Designing a minibinder against RuvA

This site on RuvA, a Holliday junction branch migration subunit from Ureaplasma urealyticum serovar 10, mixes nonpolar strand side chains with amides and charges. A binder has to cover the greasy surface while replacing the hydrogen bonds that polar groups lose when water is displaced.

Target sequence: MNYLVFKVIYANANVVIGEHNFIGYQIRVPKDYELEVNKFCKLYLYEYASIMPNKNLIIKDLYGFRTYNERLLFIDLISINSIGPKTAINILKYDINLIIDAIATKDVDFLATIKGVNQRSANLICDQLNYKYINKVSEKNPWAKELSIGLENLGYDKKDIEYAITKVKVDTQQNIDISEIIGCAIKEISLRHEN

Starting binder, 79 residues: DNNWEVLMVISFFLKDKDGKKYLSFLVIGEDRAEAVFVDKETGSIKFTPKSFLKFAEKNGLKFVDKEIEELVKELAEKE

The two are predicted to dock like this:
């Protein structure tokens, strides 16, 4: 099941009950998406099946995400042998961009602070998923090449440039002034070093 | 308050004196539970188990399933 558009019947930080065509769907969610009860919404869904070893029973759980990229990251995480859906949900309680950045920079120590993620699991996440996420930052930001060149010419190192590319927000529907983008990037780098 | 683990969701009907059925849910966690009354015209309303019993009584709504009524009463006593 890829997505569902449904009327919200009940929601908290862990579960959503949605109704569509007289069918009630129980959907497990990573966090409080602040869904409004009695209004329609869309979640991307993933059905996870597990087998109870001694019972010959199949248990099916329905997981829901606000964005397609959250759903994709969930699938990538549970593909790792030591990571089940409960741990993947705990990881997705964080902003997805923080998790993608941690994977892209191999920040094992940050990932290991997450409930259910020990040092070994954090290493596996980085080792297995780094190749997939290291390039996605550059592809999402068409102005990133010019920003990188501009910051490099100003003497910023690669780590600060990569950080700035992930933090600067640009409205692609408007004329993009590279000088303003560079200014915002310098501000973000300065804020990083003050902390 | 809304960040607690849900262990079980049970759907059931309440019935008014005219026999009309209203869908409801019981959302059960380890330490707490919530009840939801669904009206297709006015939307969904959340309750504690205790306030749900009071709402049902006030509006002349009866449980179709006696086992679920007993469960809601047990949950209300734990509060």
């Amino acid at each position: 099941m890829n997505y569902l558009v449904f009327k919200v019947i009940y929601a908290n930080a862990n579960v959503v009950i949605g109704e569509h065509n007289f069918i009630g769907y129980q959907i497990r969610v990573p966090k409080d998406y602040e869904l409004e009860v009695n209004k329609f919404c869309k979640l991307y869904l993933y059905e996870y099946a597990s087998i109870m070893p001694n019972k010959n029973l199949i248990i099916k759980d329905l997981y829901g995400f606000r964005t397609y990229n959250e759903r994709l990251l969930f699938i990538d995480l549970i593909s790792i042998n030591s990571i089940g859906p409960k741990t993947a949900i705990n990881i997705l309680k964080y902003d997805i961009n923080l998790i993608i950045d941690a994977i892209a920079t191999k920040d094992v120590d940050f990932l290991a602070t997450i409930k259910g993620v020990n040092q070994r699991s954090a290493n596996l996440i980085c080792d297995q998923l780094n190749y997939k996420y290291i390039n996605k930052v550059s592809e999402k930001n068409p102005w990133a090449k010019e920003l990188s060149i501009g910051l490099e010419n100003l003497g910023y190192d690669k780590k600060d440039i990569e950080y700035a590319i992930t933090k600067v927000k640009v409205d692609t529907q408007q004329n993009i002034d590279i000088s303003e983008i560079i200014g915002c990037a310098i501000k973000e780098i300065s804020l990083r070093h003050e902390n | 308050d809304n960040n607690w683990e849900v262990l079980m969701v049970i759907s059931f009907f309440l019935k008014d004196k005219d026999g009309k059925k209203y869908l409801s849910f019981l959302v059960i966690g380890e330490d707490r539970a919530e009840a939801v009354f669904v009206d297709k015209e006015t939307g969904s309303i959340k309750f504690t188990p205790k306030s749900f019993l009071k709402f049902a009584e006030k509006n002349g709504l009866k449980f179709v399933d006696k086992e679920i009524e007993e469960l809601v009463k047990e949950l209300a006593e734990k509060e």

All structures and outcomes here come from computation, not from experiment. Each variant is built on and compared with the reference, meaning the best design so far. Residues belong to the binder unless marked as the target's.

1. The mutations are tryptophan 4 to leucine, valine 27 to isoleucine and valine 36 to tyrosine. The Trp4 backbone hydrogen-bonds to target Asn14, and both valines rest against target Tyr10. In silico, affinity declines relative to the reference. No reliable binding mode emerges, possibly because the larger replacements for the valines crowd the target's ring.

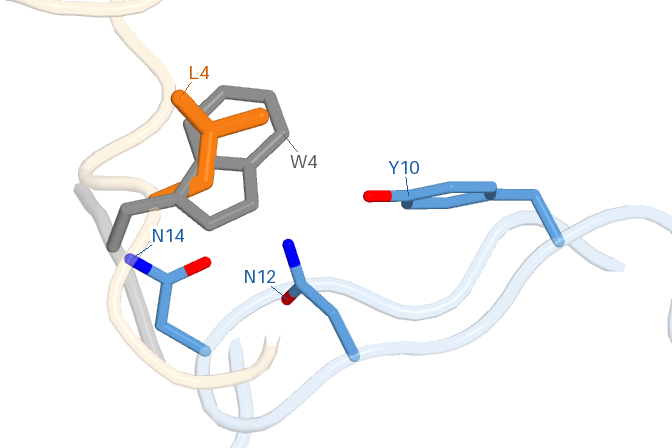
Tryptophan 4 (gray) to leucine (orange), with target Tyr10, Asn12 and Asn14 in blue. Only one of the repeated predictions is pictured each time, with dashes for its possible hydrogen bonds; the text follows the consensus of the predictions, so the two can differ.

2. This variant changes asparagine 2 to lysine, glutamate 5 to histidine and valine 38 to tyrosine. Asn2 touches target Asn12 and hydrogen-bonds to target Ala13 and Asp32; Glu5 grazes target Asn14 and Lys86, and Val38 grazes target Ile9. With these introduced, the modelled complex is weaker. Its geometry is uncertain, though lysine may fit poorly where the short amide sat.

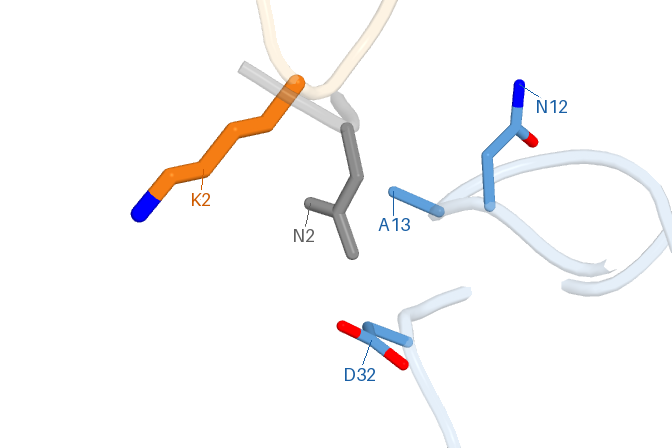
Asparagine 2 to lysine, with target Asn12, Ala13 and Asp32.

3. Next come asparagine 2 to threonine, glutamate 34 to tryptophan and valine 36 to isoleucine. Asn2 meets target Asn12, Ala13 and Asp32, while Glu34 and Val36, on strand 3, contact target Tyr10, the glutamate with a hydrogen bond. The binder is predicted to be inferior to the reference. It cannot be placed reliably, perhaps because two hydrogen-bonding side chains change together.

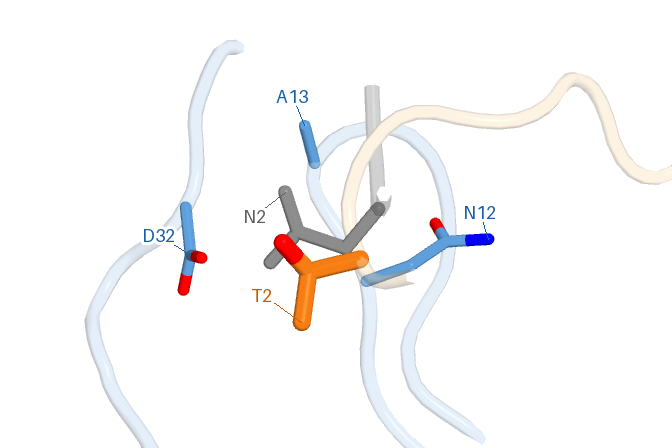
Asparagine 2 to threonine, with target Asn12, Ala13 and Asp32.

4. Here we have valine 9 to proline, lysine 20 to arginine and lysine 40 to arginine. Val9 lies against target Ile17 and Gln26, Lys20 has no lasting contact, and Lys40 brushes target Lys7. According to the prediction, binding is about the same, so the reference stays. Proline, also small and nonpolar, keeps valine's contacts, and Glu5 gains a salt bridge to target Lys86.

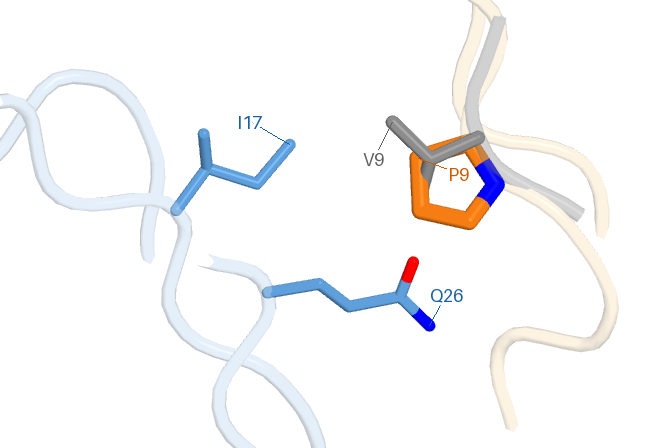
Valine 9 to proline, with target Ile17 and Gln26.

5. The mutations are tryptophan 4 to phenylalanine, lysine 40 to proline and glycine 43 to glutamate. Trp4 bonds through its backbone to target Asn14; Lys40 and Gly43 skim target Lys7 and Asn38, respectively. Predicted verdict: neutral, and nothing is kept. The Phe4 backbone bonds to target Asn12, and Glu43 to target Asn38. Asn2 rearranges and loses target Asp32, so gains and losses may cancel.

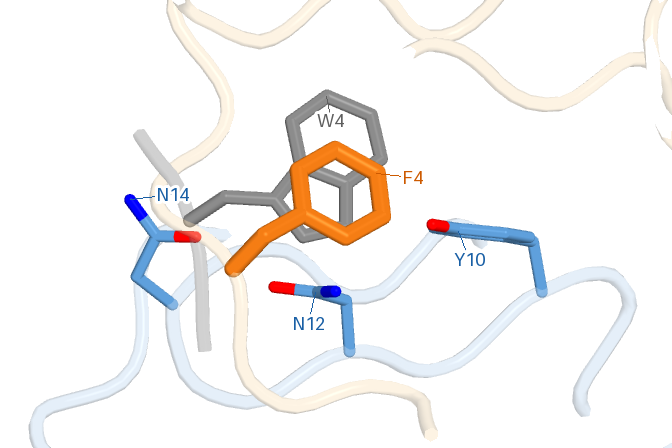
Tryptophan 4 to phenylalanine, with target Tyr10, Asn12 and Asn14.

6. This variant takes valine 6 to alanine, phenylalanine 25 to tyrosine and arginine 32 to lysine. Val6 touches target Val15, Phe25 covers target Ile9 and Ile17, and Arg32 has no regular partner. Computed affinity is on par with the reference, which stands. Both nonpolar contacts survive, and a new Ala6 backbone bond to target Arg28 may offset Asn2 losing target Asp32.

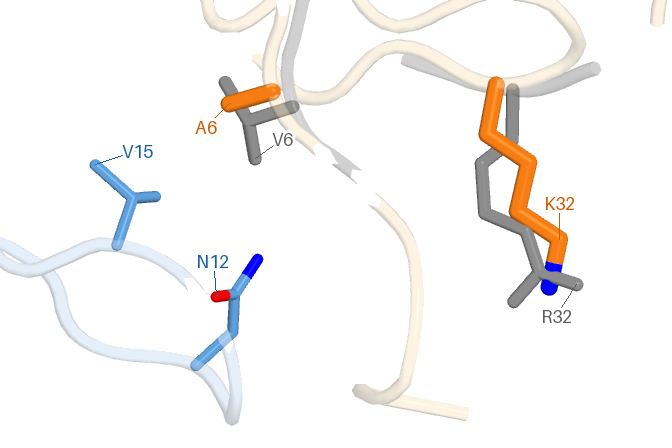
Valine 6 to alanine and arginine 32 to lysine, with target Asn12 and Val15.

7. Next come methionine 8 to glutamate, phenylalanine 25 to tryptophan and valine 27 to leucine. Met8 makes no lasting contact; on strand 2, Phe25 meets target Ile9 and Ile17, and Val27 meets target Tyr10. The modelled complex is tighter, making this the new reference. Trp25 spans target Ile17 and Gly24, Leu27 keeps target Tyr10, and Val38 settles onto target Ile9. The sheet may fit more snugly, but no single mutation can be credited.

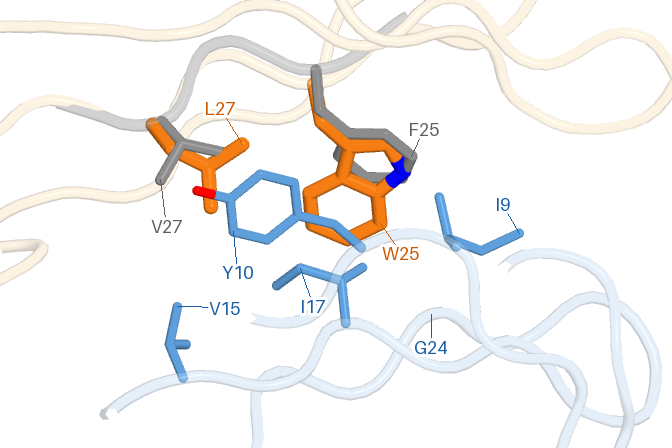
Phenylalanine 25 to tryptophan and valine 27 to leucine, with target Ile9, Tyr10, Ile17 and Gly24.

8. Consider asparagine 2 to leucine, tryptophan 25 to leucine and valine 36 to tryptophan. Asn2 bonds to target Ala13 and Asp32, Trp25 covers target Ile17 and Gly24, and Val36 touches target Tyr10. Binding is expected to be far inferior to the reference's. No trustworthy arrangement is found; the lost amide, lost ring and added bulk at position 36 are all suspects.

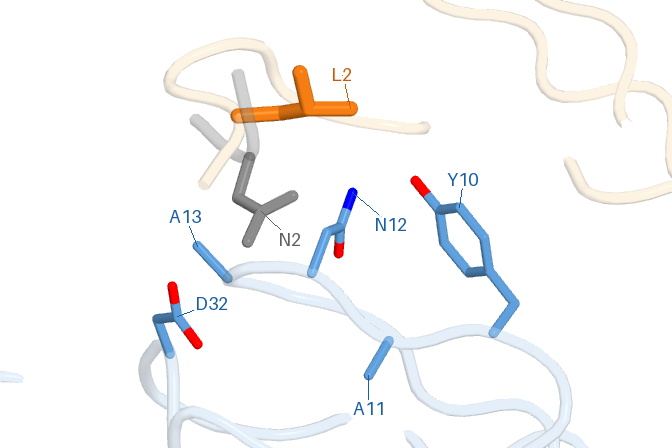
Asparagine 2 to leucine, with target Asn12, Ala13 and Asp32.

9. The mutations are valine 6 to isoleucine, lysine 15 to serine and lysine 40 to proline. Val6 touches target Val15 and bonds through its backbone to target Asn14; Lys15 has no stable contact, and Lys40 grazes target Phe22. The prediction has this variant binding much like the reference, which stays. Ile6 keeps both contacts and also reaches target Tyr10, suggesting room for an extra carbon.

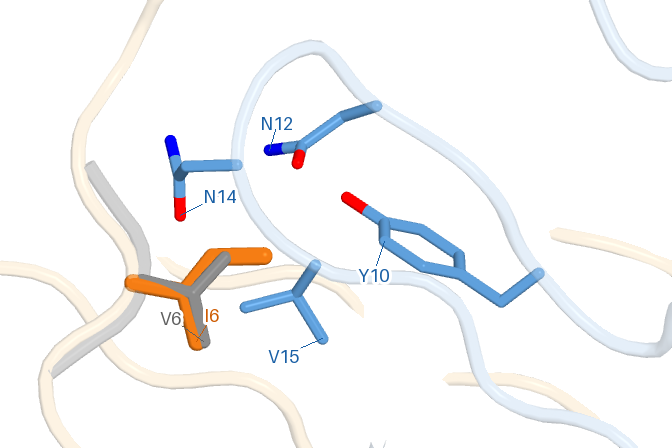
Valine 6 to isoleucine, with target Tyr10, Asn14 and Val15.

10. This variant changes tryptophan 25 to phenylalanine, leucine 27 to alanine and lysine 40 to glutamate. Trp25 covers target Ile17 and Gly24, Leu27 meets target Tyr10, and Lys40 brushes target Phe22. Computed verdict: neutral, with the reference unchanged. Phe25 still reaches target Ile17, and Ala27 target Tyr10, which may suffice even as Trp4, Glu34 and Val38 lose contacts.

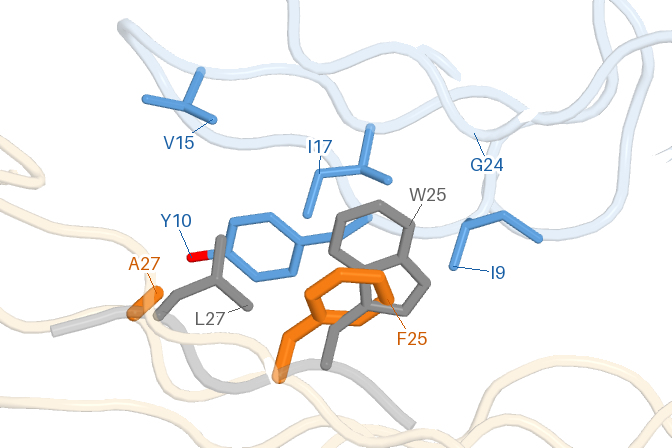
Tryptophan 25 to phenylalanine and leucine 27 to alanine, with target Tyr10, Ile17 and Gly24.

11. Here we have valine 9 to proline, tryptophan 25 to tyrosine and leucine 27 to phenylalanine. Val9 touches target Gln26, Trp25 target Ile17 and Gly24, and Leu27 target Tyr10. In silico, affinity falls below the reference's. Pro9 keeps its partner, Tyr25 covers target Ile9 and Ile17, and Phe27 spans target Tyr10 and Ile17. Trp4 and Glu34 lose contacts, but they also did in variant 10, so the contacts do not explain the decline.

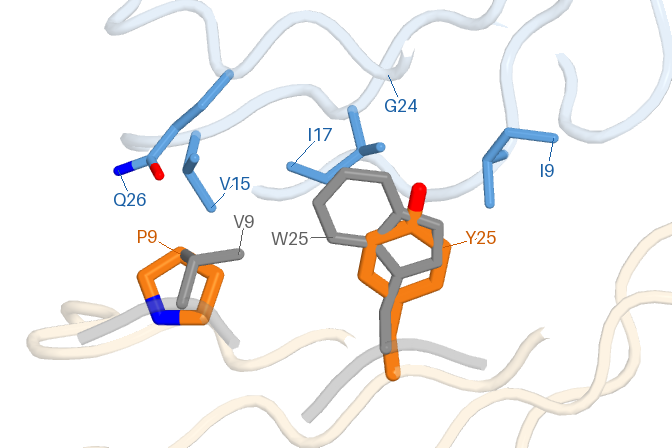
Tryptophan 25 to tyrosine and valine 9 to proline, with target Ile9, Ile17 and Gln26.

12. Next come valine 6 to alanine, leucine 27 to valine and lysine 40 to glutamate. Val6 engages target Asn14 and Val15, Leu27 rests on target Tyr10, and Lys40 skims target Phe22. With these introduced, the predicted complex is far weaker and has no dependable geometry. Each new residue appears in an earlier design that does dock, so the combination or its background is probably responsible.

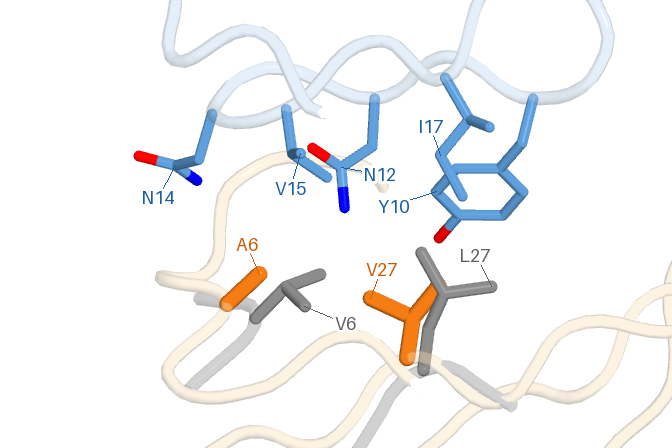
Valine 6 to alanine and leucine 27 to valine, with target Tyr10, Asn14 and Val15.

13. The mutations are lysine 15 to glutamate, lysine 40 to glutamate and glutamate 57 to lysine. None of these positions steadily engages the target, though Lys40 grazes target Phe22. The binder is predicted to be slightly inferior to the reference. The replacements find no partners, Asn2 loses target Asp32, and Glu34 stops leaning on target Tyr10. The charge reversals may act indirectly.

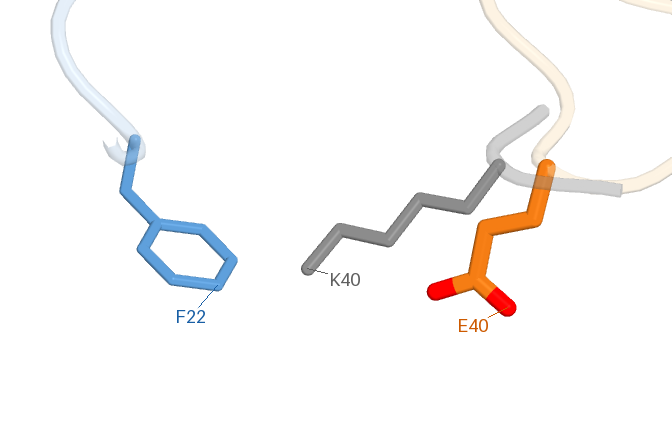
Lysine 40 to glutamate, with target Phe22.

14. Consider tryptophan 25 to tyrosine, glycine 43 to glutamate and isoleucine 68 to valine. Trp25 covers target Ile17 and Gly24, Gly43 lightly touches target Lys7 and Asn38, and Ile68, in helix 2, has no lasting contact. According to the prediction, this variant binds far worse. No reliable complex is available to explain why, and the tyrosine and glutamate were each tolerated earlier.

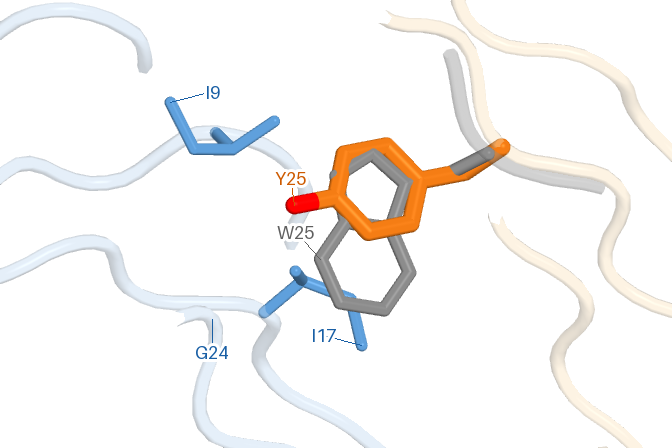
Tryptophan 25 to tyrosine, with target Ile9, Ile17 and Gly24.

15. This variant takes leucine 7 to glutamate, leucine 23 to proline and tryptophan 25 to tyrosine. Leu7 has no stable contact, Leu23 brushes target Glu19, and Trp25 covers target Ile17 and Gly24. Predicted verdict: gain, and all three carry forward. Tyr25 lies across target Ile9 and Ile17, while Glu7 and Pro23 lack regular partners. Since Tyr25 also occurs in losing variants, its companions may matter, perhaps by adjusting the sheet's shape.

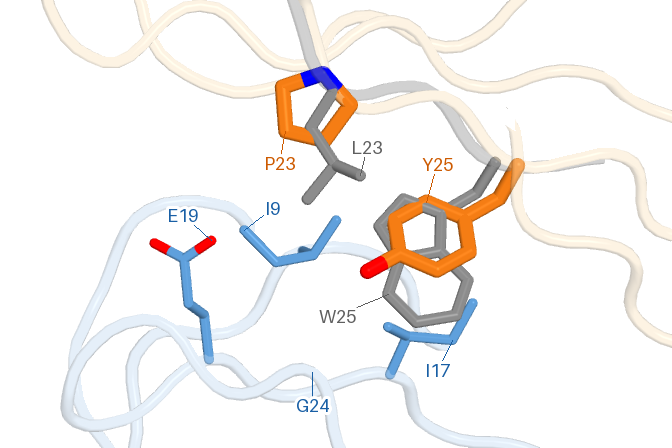
Tryptophan 25 to tyrosine and leucine 23 to proline, with target Ile9, Ile17, Glu19 and Gly24.

16. Here we have leucine 27 to phenylalanine, valine 36 to leucine and serine 44 to leucine. Leu27 and Val36 press against target Tyr10, and Ser44 hydrogen-bonds to target Asn38 and the backbone of target Ile9. Computed affinity drops far below the reference's, with no convincing placement. Leucine cannot replace serine's hydroxyl, and three larger side chains may overfill the interface.

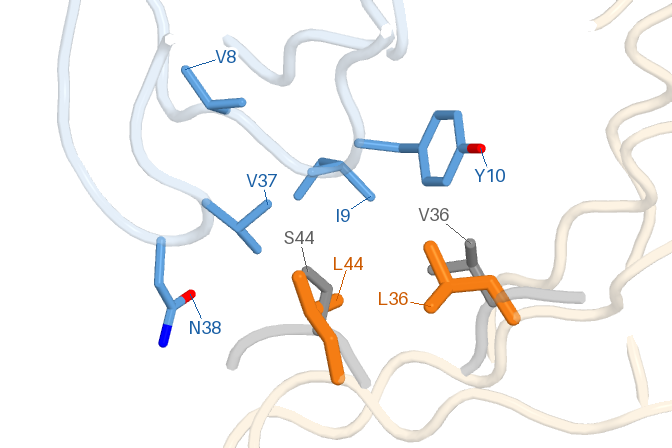
Serine 44 to leucine and valine 36 to leucine, with target Ile9, Tyr10 and Asn38.

17. The mutations are tyrosine 25 to phenylalanine, lysine 40 to glutamate and glutamate 77 to lysine. Tyr25 covers target Ile9 and Ile17, Lys40 now rests on target Phe22, and Glu77 has no lasting contact. The modelled complex is much weaker, and its arrangement is uncertain. Phe25 was tolerated earlier, so disturbing the closer Lys40 contact is one possible cause.

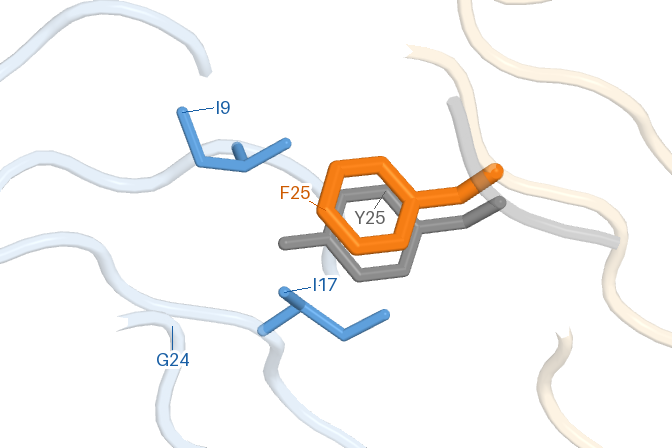
Tyrosine 25 to phenylalanine, with target Ile9, Ile17 and Gly24.

18. Next come asparagine 2 to isoleucine, asparagine 3 to proline and valine 9 to leucine. Asn2 engages target Asn12, Ala13 and Asp32, Asn3 grazes target Ala13, and Val9 touches target Gln26. Binding is expected to be far inferior to the reference's. Leu9 adds target Ile17, but Ile2 and Pro3 hold nothing, and Tyr25 loses target Ile9. Releasing the N-terminal loop probably outweighs the added contact.

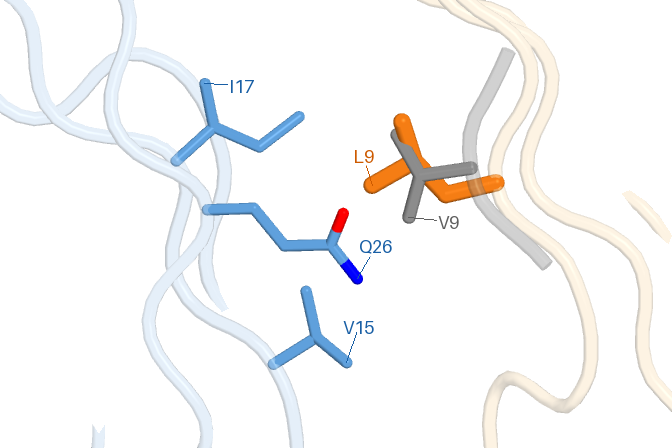
Valine 9 to leucine, with target Val15, Ile17 and Gln26.

19. This variant changes threonine 42 to glycine, glycine 43 to glutamate and isoleucine 45 to serine, all on strand 4. Gly43 skims target Lys7 and Asn38, and the others have no stable contact. According to the prediction, it binds better and becomes the reference. The Gly42 backbone hydrogen-bonds to target Lys7, while Glu43 forms a salt bridge with that lysine and leans on target Asn38. Ser45 finds no partner. Variants 5 and 14 carried Glu43 without a gain, so its new neighbors may help position the charge.

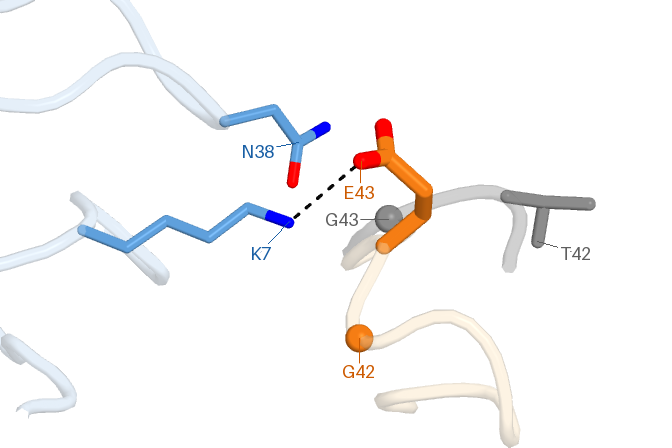
Glycine 43 to glutamate and threonine 42 to glycine, with target Lys7 and Asn38.

Variant 19 is the best overall, accumulating the mutations of variants 7, 15 and 19. It is predicted to bind far better than the start, with moderate confidence in the modelled interface.

Final sequence: DNNWEVEEVISFFLKDKDGKKYPSYLLIGEDRAEAVFVDKEGESSKFTPKSFLKFAEKNGLKFVDKEIEELVKELAEKE

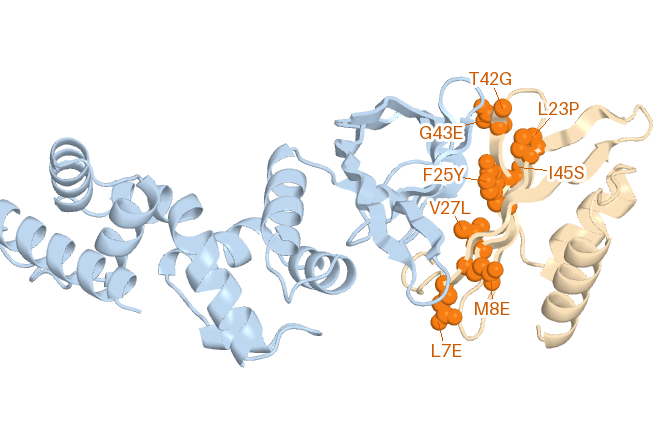
The final complex, with the target pale blue, the binder pale orange and side chains that differ from the start as orange spheres.

So what does this target want? The predictions favor a nonpolar center: an aromatic ring at position 25 over target Ile17, Leu27 and Val36 against target Tyr10, and Val38 against target Ile9. Tyrosine fills position 25 in the best design, but the preferred ring depends on context. Glu34 and Lys46 also engage target Tyr10, while the compact Val6 and Val9 meet target Val15 and Gln26.

Around that center, they favor polar anchors: Asn2 at target Asn12 and Ala13, Ser44 bonding to target Ile9 and Asn38, and Glu43, accompanied by Gly42 and Ser45, pairing with target Lys7.

They argue against replacing Asn2 or enlarging Val36, since every such variant loses. Phe27 and Leu44 likewise appear only in losing variants. Because the mutations always come in groups, these are trends, and none establishes the effect of a single residue.